# Shaping a nanobody against a Sphingomonas PqqD family protein

The starting design was a 124-residue nanobody (VHH) with no reliably predicted position on its target, a PqqD family protein from Sphingomonas. All structures and binding outcomes described here were computed, and none was measured in an assay.

Target sequence: MSADNPTFVRARDLLEAELGDELVALDARDGLCFGFNDVATAIWRQLATPTALSDLVDHLVADYDVTPTQCREDVSAALEIMAEHRLIRTI

Starting nanobody: DVQLVESGGGLVQPGGSLRLSCAYSGSTSSIARMDWYRQAPGKERELVAGILILYIGGADSTNYADSVKGRFTISRDSAKNTVYLQMNSLKPEDTAVYYCNARKWVGTELEDYWGQGTQVTVSS

In silico complex, binder last:
Amino acid sequence: MSADNPTFVRARDLLEAELGDELVALDARDGLCFGFNDVATAIWRQLATPTALSDLVDHLVADYDVTPTQCREDVSAALEIMAEHRLIRTI
Amino acid sequence: DVQLVESGGGLVQPGGSLRLSCAYSGSTSSIARMDWYRQAPGKERELVAGILILYIGGADSTNYADSVKGRFTISRDSAKNTVYLQMNSLKPEDTAVYYCNARKWVGTELEDYWGQGTQVTVSS
């Protein structure tokens, strides 16, 4: 039950360049390049510090015009992709 | 290095359609964004459409100049290393040389790579 609110943090150091509301990034160590849309960019910025899932959702609901249910789904989907690429880790 | 080759330009009547292709090759793994620009005689080169190459956040993110929204569509076929610009409802003011651009990480900086361009002429 309490494990339903994991805390995430960045697991890579990336070189970043902003393109409007979007972000492109590079891991200089292995040459991997990443593109983040506006939602993924907002999540990535929050994860500069350890942030719980509930706080991520609350932050994005406040900043974007979406329902809480849709926001949770979008955040969760973005986090799964980020974890798959080892951009984030759970603590 | 990245090499970009545009094709698909030509002469077309107002209201007609063309599809431009930009084949990209070489060191392409760190391309972050591809854009179409155009330059009409006596004018500055202007952004027409762009596509952000996403690893995170779903499908590729696209954007358009106001003057082409609803008429032009940018798309990418990653298997063929090609970006397309579908141009519908063409107007004489769309007449220009169209250039493909790639923004690619080289070391720690983004660098631009340009094709040689393809001429689009919309005339009765």
């Amino acid at each position: 039950m309490s494990a339903d609110n994991p805390t995430f943090v960045r697991a890579r150091d990336l070189l970043e360049a902003e393109l409007g509301d979007e972000l492109v990034a590079l891991d200089a160590r292995d040459g991997l390049c990443f593109g983040f849309n506006d939602v993924a960019t907002a999540i990535w910025r929050q994860l500069a510090t350890p942030t719980a899932l509930s706080d991520l959702v609350d932050h994005l609901v406040a900043d974007y015009d979406v329902t809480p249910t849709q926001c949770r789904e979008d955040v969760s989907a973005a986090l799964e992709i980020m974890a798959e690429h080892r951009l984030i880790r759970t603590i | 290095d990245v090499q970009l080759v545009e094709s698909g330009g030509g002469l077309v009547q107002p209201g007609g359609s063309l599809r431009l292709s930009c084949a990209y090759s070489g060191s392409t793994s760190s391309i972050a964004r591809m854009d179409w620009y155009r330059q009409a005689p006596g004018k500055e080169r202007e952004l027409v459409a762009g596509i952000l190459i996403l690893y995170i956040g779903g499908a590729d993110s696209t954007n358009y100049a106001d003057s082409v929204k609803g008429r032009f569509t940018i798309s990418r076929d990653s298997a063929k290393n090609t970006v397309y610009l579908q141009m519908n409802s063409l107007k004489p003011e769309d007449t220009a040389v169209y250039y493909c651009n790639a923004r690619k990480w080289v070391g720690t900086e983004l660098e631009d790579y340009w094709g040689q361009g393809t001429q689009v002429t919309v005339s009765s």

Each mutant was made from, and compared with, the working design, meaning the best one so far. Residues are numbered sequentially along each chain, not by an antibody scheme.

## R33→G

Binder R33 in CDR1, whose contacts were undefined, became glycine. The mutant ranked worse. Its placement stayed uncertain, so no particular interaction could be blamed.

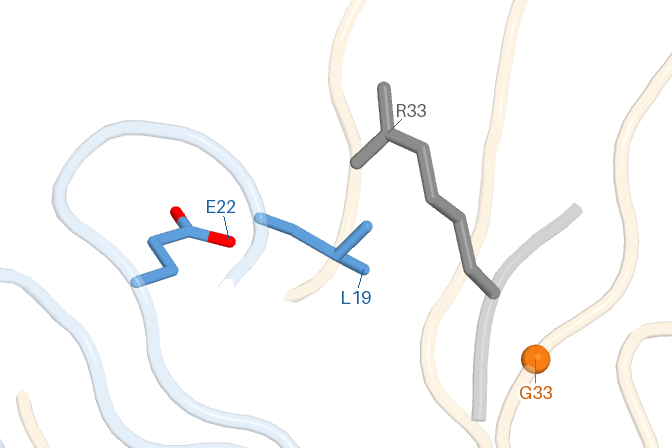
R33→G near target L19 and E22, with the old side chain in gray, the new one in orange and target residues in blue. Here and below, any dashes link polar atoms that lie close in one sampled model; the description keeps to bonds found in a majority of the models.

## L110→S

In CDR3, small, polar serine replaced binder L110, which had no established partner. The ranking fell. No clear pose emerged, leaving the loss of nonpolar surface as only a possible cause.

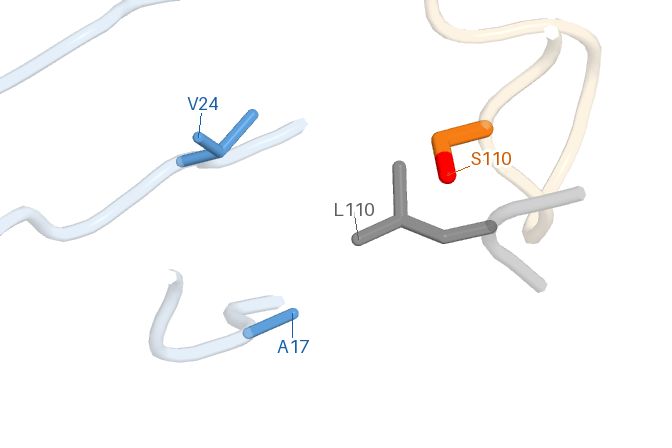
L110→S beside target A17 and V24.

## W105→L

Binder W105, another CDR3 residue without assignable contacts, was reduced to leucine. This ranked worse, and the binding mode remained unresolved. Leucine is also hydrophobic, so size or ring shape may have mattered.

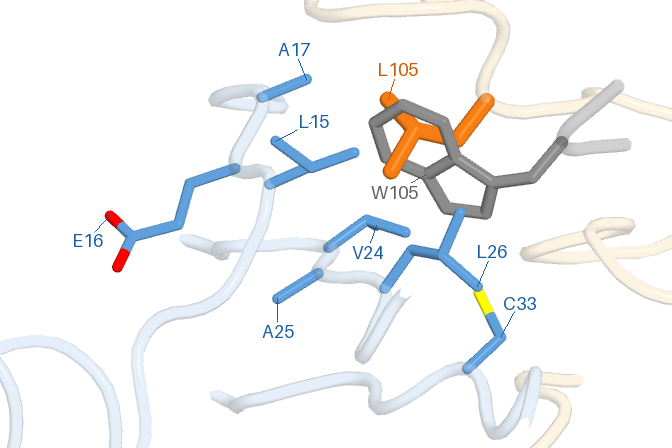
W105→L with target L15 to A17, V24 to L26 and C33.

## L110→E

Glutamate put a negative charge in place of binder L110, whose surroundings were still unknown. The result was a worse rank, again without a dependable pose. Together with serine, it suggested a preference for a nonpolar side chain.

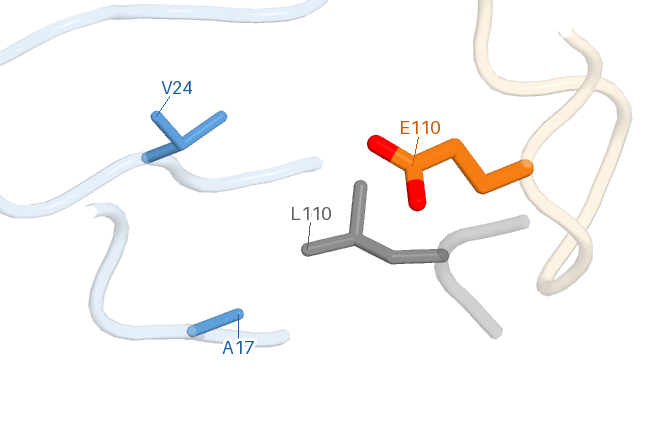
L110→E near target A17 and V24.

## W105→V

Binder W105, still without defined partners, became the short, branched valine. The mutant placed below the working design and could not be positioned reliably. Like leucine, valine may have been too small to stand in for tryptophan.

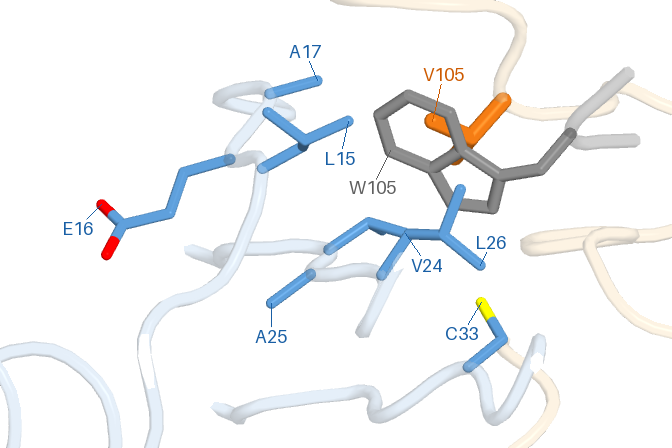
W105→V with target L15 to A17, V24 to L26 and C33.

## A32→Y

A bulky tyrosine replaced binder A32 in CDR1, where no contacts could yet be assigned. It ranked worse. Crowding was conceivable, but the model was too uncertain to show it.

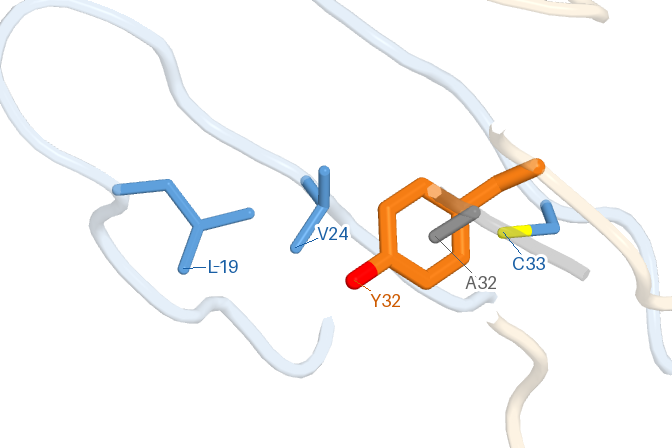
A32→Y near target L19, V24 and C33.

## I53→E

In CDR2, binder I53 had no known partner and was changed to glutamate. The rank was essentially unchanged, and isoleucine was retained. E53 made no consistent contact with the target, which may explain why the charge mattered so little.

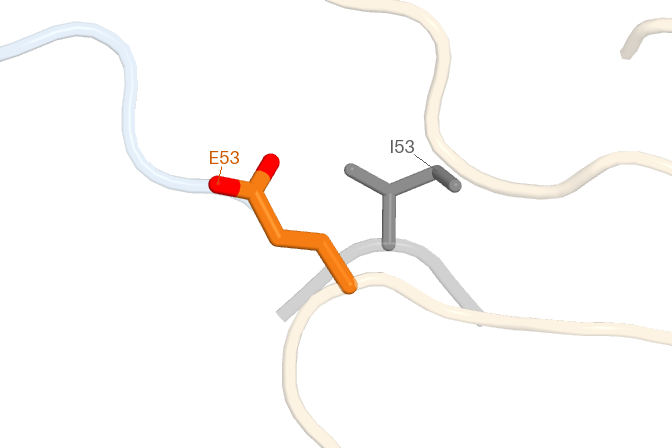
I53→E, with the old binder laid onto the new pose and no target residue near enough to draw.

## W105→E

An acidic glutamate replaced the still unplaced aromatic ring of binder W105. This mutant ranked worse. Without a settled pose, contacts offered no explanation, although smaller side chains had now fared poorly whether charged or nonpolar.

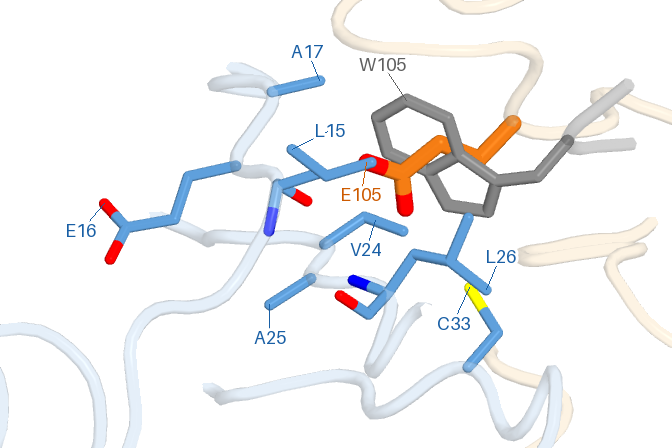
W105→E with target L15 to A17, V24 to L26 and C33.

## Y55→P

Binder Y55 in CDR2, with no identifiable contacts, became proline. The mutant ranked better and became the working design.

P55 only grazed target G35, so direct packing hardly explained the gain. Proline restricts backbone rotation and may have held CDR2 in a suitable shape, though removing an awkward tyrosine could also have helped.

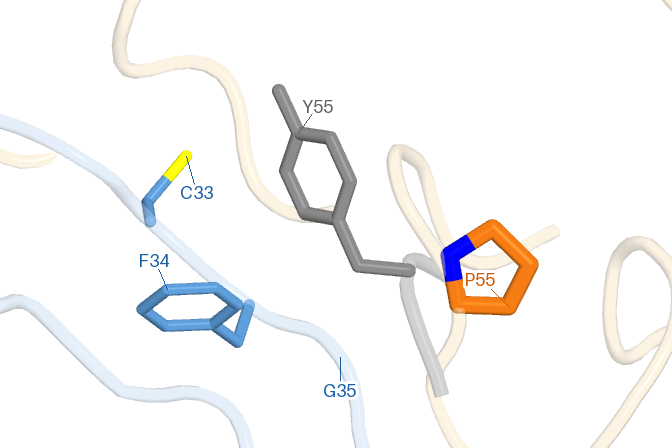
Y55→P beside target C33, F34 and G35.

## R33→K

Binder R33, which now formed a salt bridge with target E22, was exchanged for lysine. The ranking improved, and K33 was carried forward alongside P55.

Lysine kept the salt bridge and also packed against target L19. Elsewhere, binder L54 gained contact with target C33, and binder L110 with target A17. The slimmer cation probably preserved the charge pairing while letting neighboring loops settle against the target's strands.

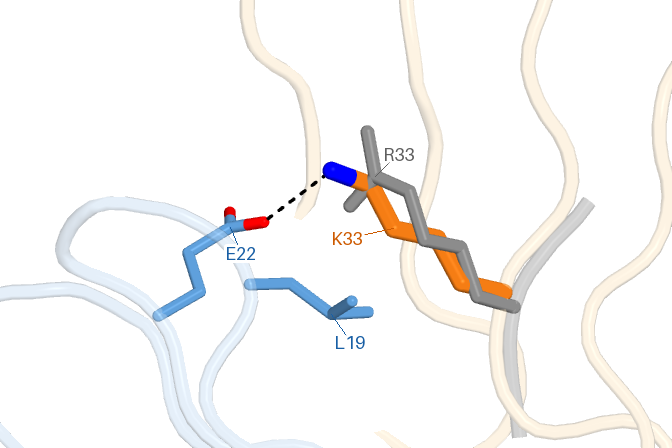
R33→K with target L19 and E22.

## L110→G

Binder L110 rested against target A17 and V24 before glycine removed its side chain. The mutant ranked far worse and no longer had a trustworthy pose. Lost hydrophobic packing was the likely cause, consistent with the serine and glutamate results, and extra loop flexibility may have contributed.

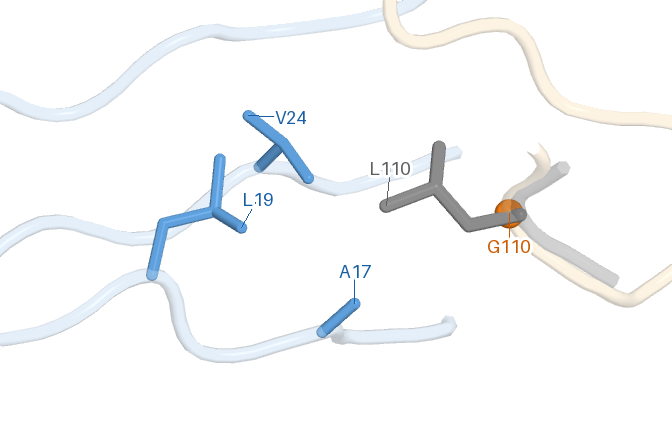
L110→G near target A17, L19 and V24.

## L54→Y

Tyrosine replaced binder L54 in CDR2, which lay against target C33 and shared a backbone-to-backbone hydrogen bond with target G35. This ranked far better, and Y54 joined the working design.

Both interactions persisted. Nearby, the backbone of binder I56 gained a hydrogen bond to target H85, while I56 stopped packing against target G35 and H85, and binder L52 left target N37. The flat ring may have fitted the strand better and reseated the loop, but the contacts alone did not explain so large a gain.

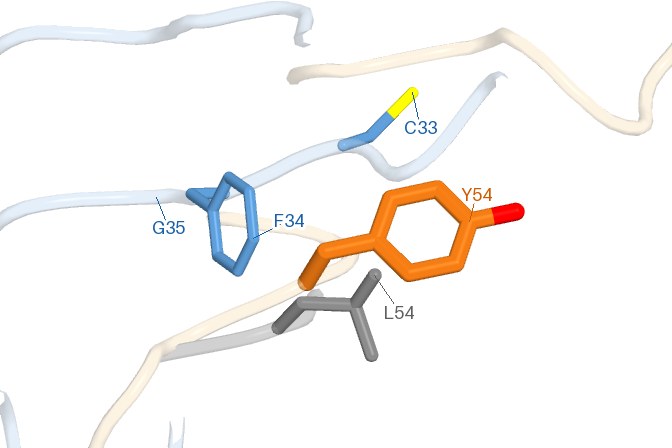
L54→Y beside target C33, F34 and G35.

## S30→T

Binder S30 in CDR1 just brushed target C33, and threonine added a methyl group there. The two designs ranked about level, so serine stayed. T30 did pack against target C33, but that extra contact apparently contributed little.

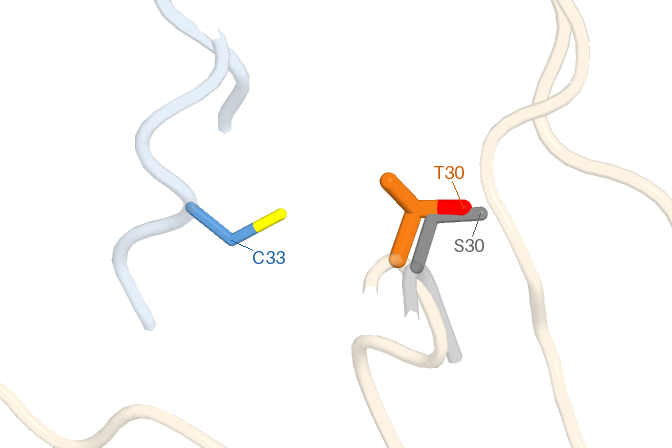
S30→T next to target C33.

## Y54→Q

Binder Y54, packed against target C33 and hydrogen-bonded to the backbone of target G35, became glutamine. A worse ranking followed.

Q54 kept the backbone bond but lost the packing. Binder I56 traded its bond to target H85 for a backbone bond with N37 and contact with G35, and binder L52 regained target N37. In CDR3, W105 lost target E16 and L110 lost target L19. Flexible, polar glutamine probably covered target C33 less well than the ring, with effects spreading across the interface.

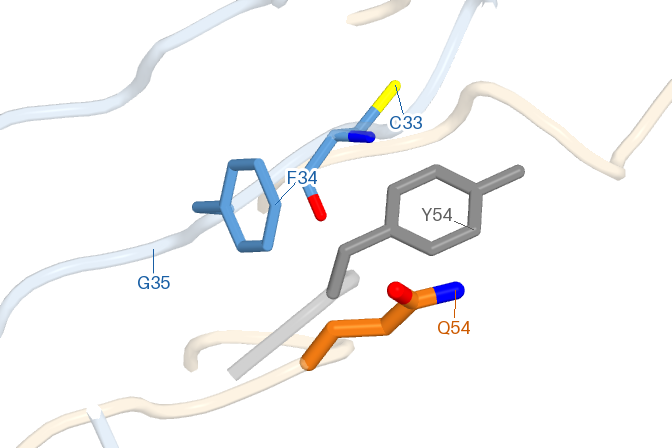
Y54→Q with target C33, F34 and G35.

## I56→P

Proline replaced binder I56, a CDR2 residue nestled among target F34, F36, M82 and L87, with backbone hydrogen bonds to G35 and H85. The mutant ranked worse.

P56 touched target F36, H85 and L87 but lost F34, M82 and the hydrogen bonds, while binder L52 regained target N37. Proline has no backbone NH to donate, so it probably disrupted pairing with the target strand as well as filling the hydrophobic patch less fully.

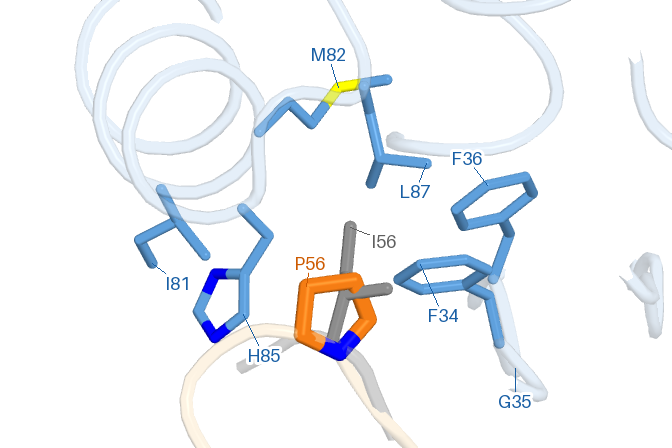
I56→P among target F34, G35, F36, I81, M82, H85 and L87.

## I56→M

Binder I56, with the same hydrophobic neighbors and backbone bonds, was next changed to methionine. The rank barely moved, and isoleucine was kept.

M56 packed against target F34, F36, H85 and L87 and preserved the backbone bond with G35, but lost the M82 contact and the H85 bond. Binder L52 gained target N37, and binder W105 lost target E16. Compared with proline, this suggested that hydrophobic filling and pairing with G35 mattered more than the bond to H85.

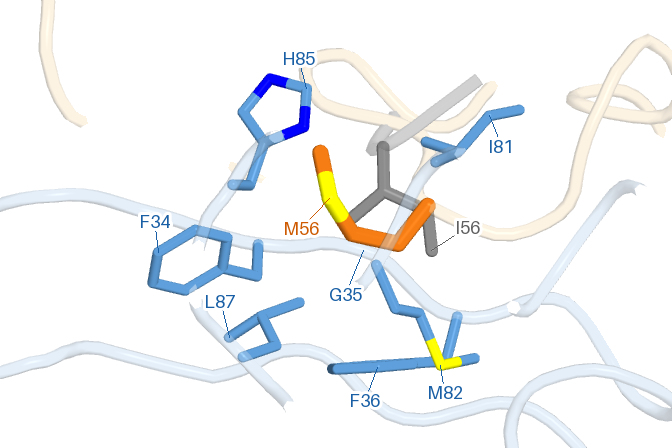
I56→M among target F34, G35, F36, I81, M82, H85 and L87.

## W105→I

Binder W105 now spread across target L15, E16, A17, V24, A25 and L26, and was replaced with isoleucine. The mutant ranked far worse, and its placement became uncertain. A compact aliphatic group probably could not span these strands as the broad indole ring did, an inference that also fitted leucine, valine and glutamate.

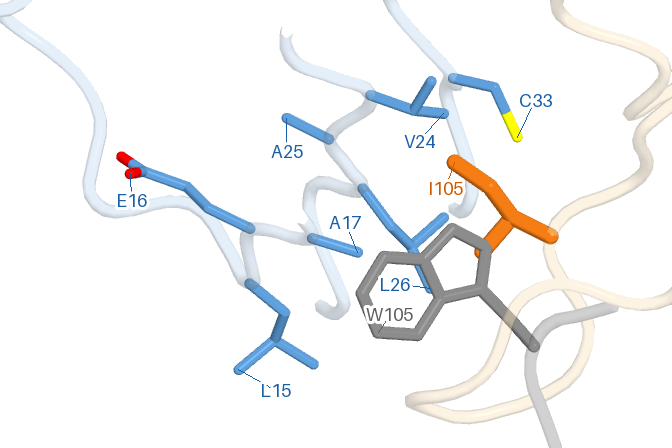
W105→I with target L15 to A17, V24 to L26 and C33.

## T108→D

Binder T108 in CDR3, which leaned on target L15, became aspartate. This made no appreciable difference to the rank and was not adopted. D108 still touched L15, suggesting that this contact tolerated a change in charge.

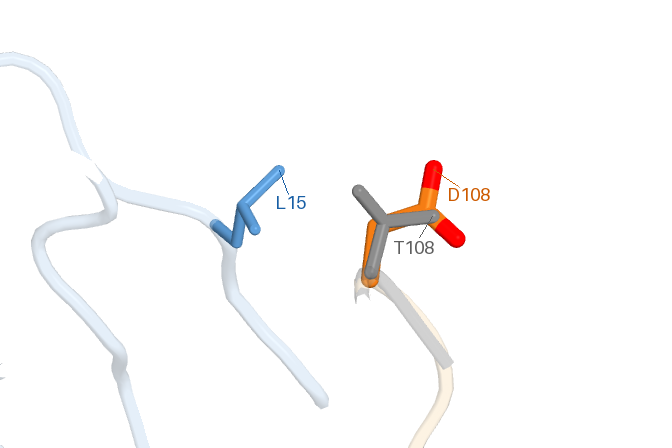
T108→D beside target L15.

## The final design: R33→K/L54→Y/Y55→P

The best design overall carried R33→K/L54→Y/Y55→P. It ranked far better than the start and had a confidently predicted interface.

Final sequence: DVQLVESGGGLVQPGGSLRLSCAYSGSTSSIAKMDWYRQAPGKERELVAGILIYPIGGADSTNYADSVKGRFTISRDSAKNTVYLQMNSLKPEDTAVYYCNARKWVGTELEDYWGQGTQVTVSS

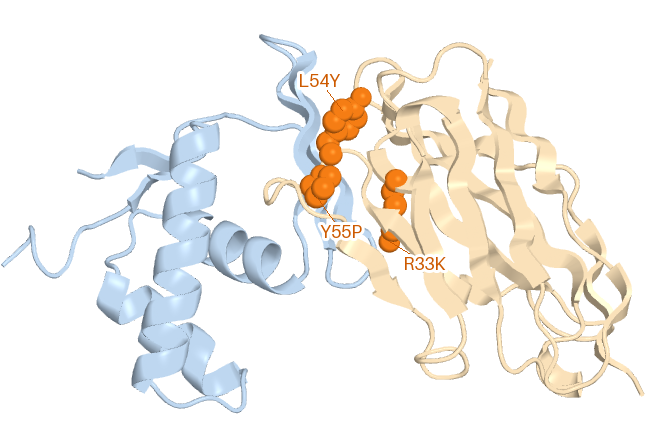
The whole final complex, with the target in pale blue, the binder in pale orange and the side chains of R33→K/L54→Y/Y55→P as orange spheres.

## What this target wants from a binder

The predictions favored broad hydrophobic coverage of the target's strands. In CDR3, that meant a large aromatic ring at binder 105, spanning target L15 to A17 and V24 to L26, and leucine at binder 110, against target A17, L19 and V24. Binder R103 added packing on target L19. In CDR1, a small alanine at 32 suited target V24, while lysine at 33 both paired with target E22 and lay against L19.

In CDR2, the models preferred tyrosine at 54 over target C33, proline at 55, and isoleucine or methionine at 56 against target F34, F36 and L87. The backbones of binder 54 and 56 paired with target G35, with binder L52 packed alongside on target E22, G35 and F36.

The predictions argued against shrinking binder W105, putting polar residues or glycine at 110, and introducing tyrosine at 32, glycine at 33 or glutamine at 54. The substitutions tried at binder 30, 53 and 108 were about neutral. Proline was favored at 55 but was best avoided at 56, where the backbone hydrogen-bonded to the target.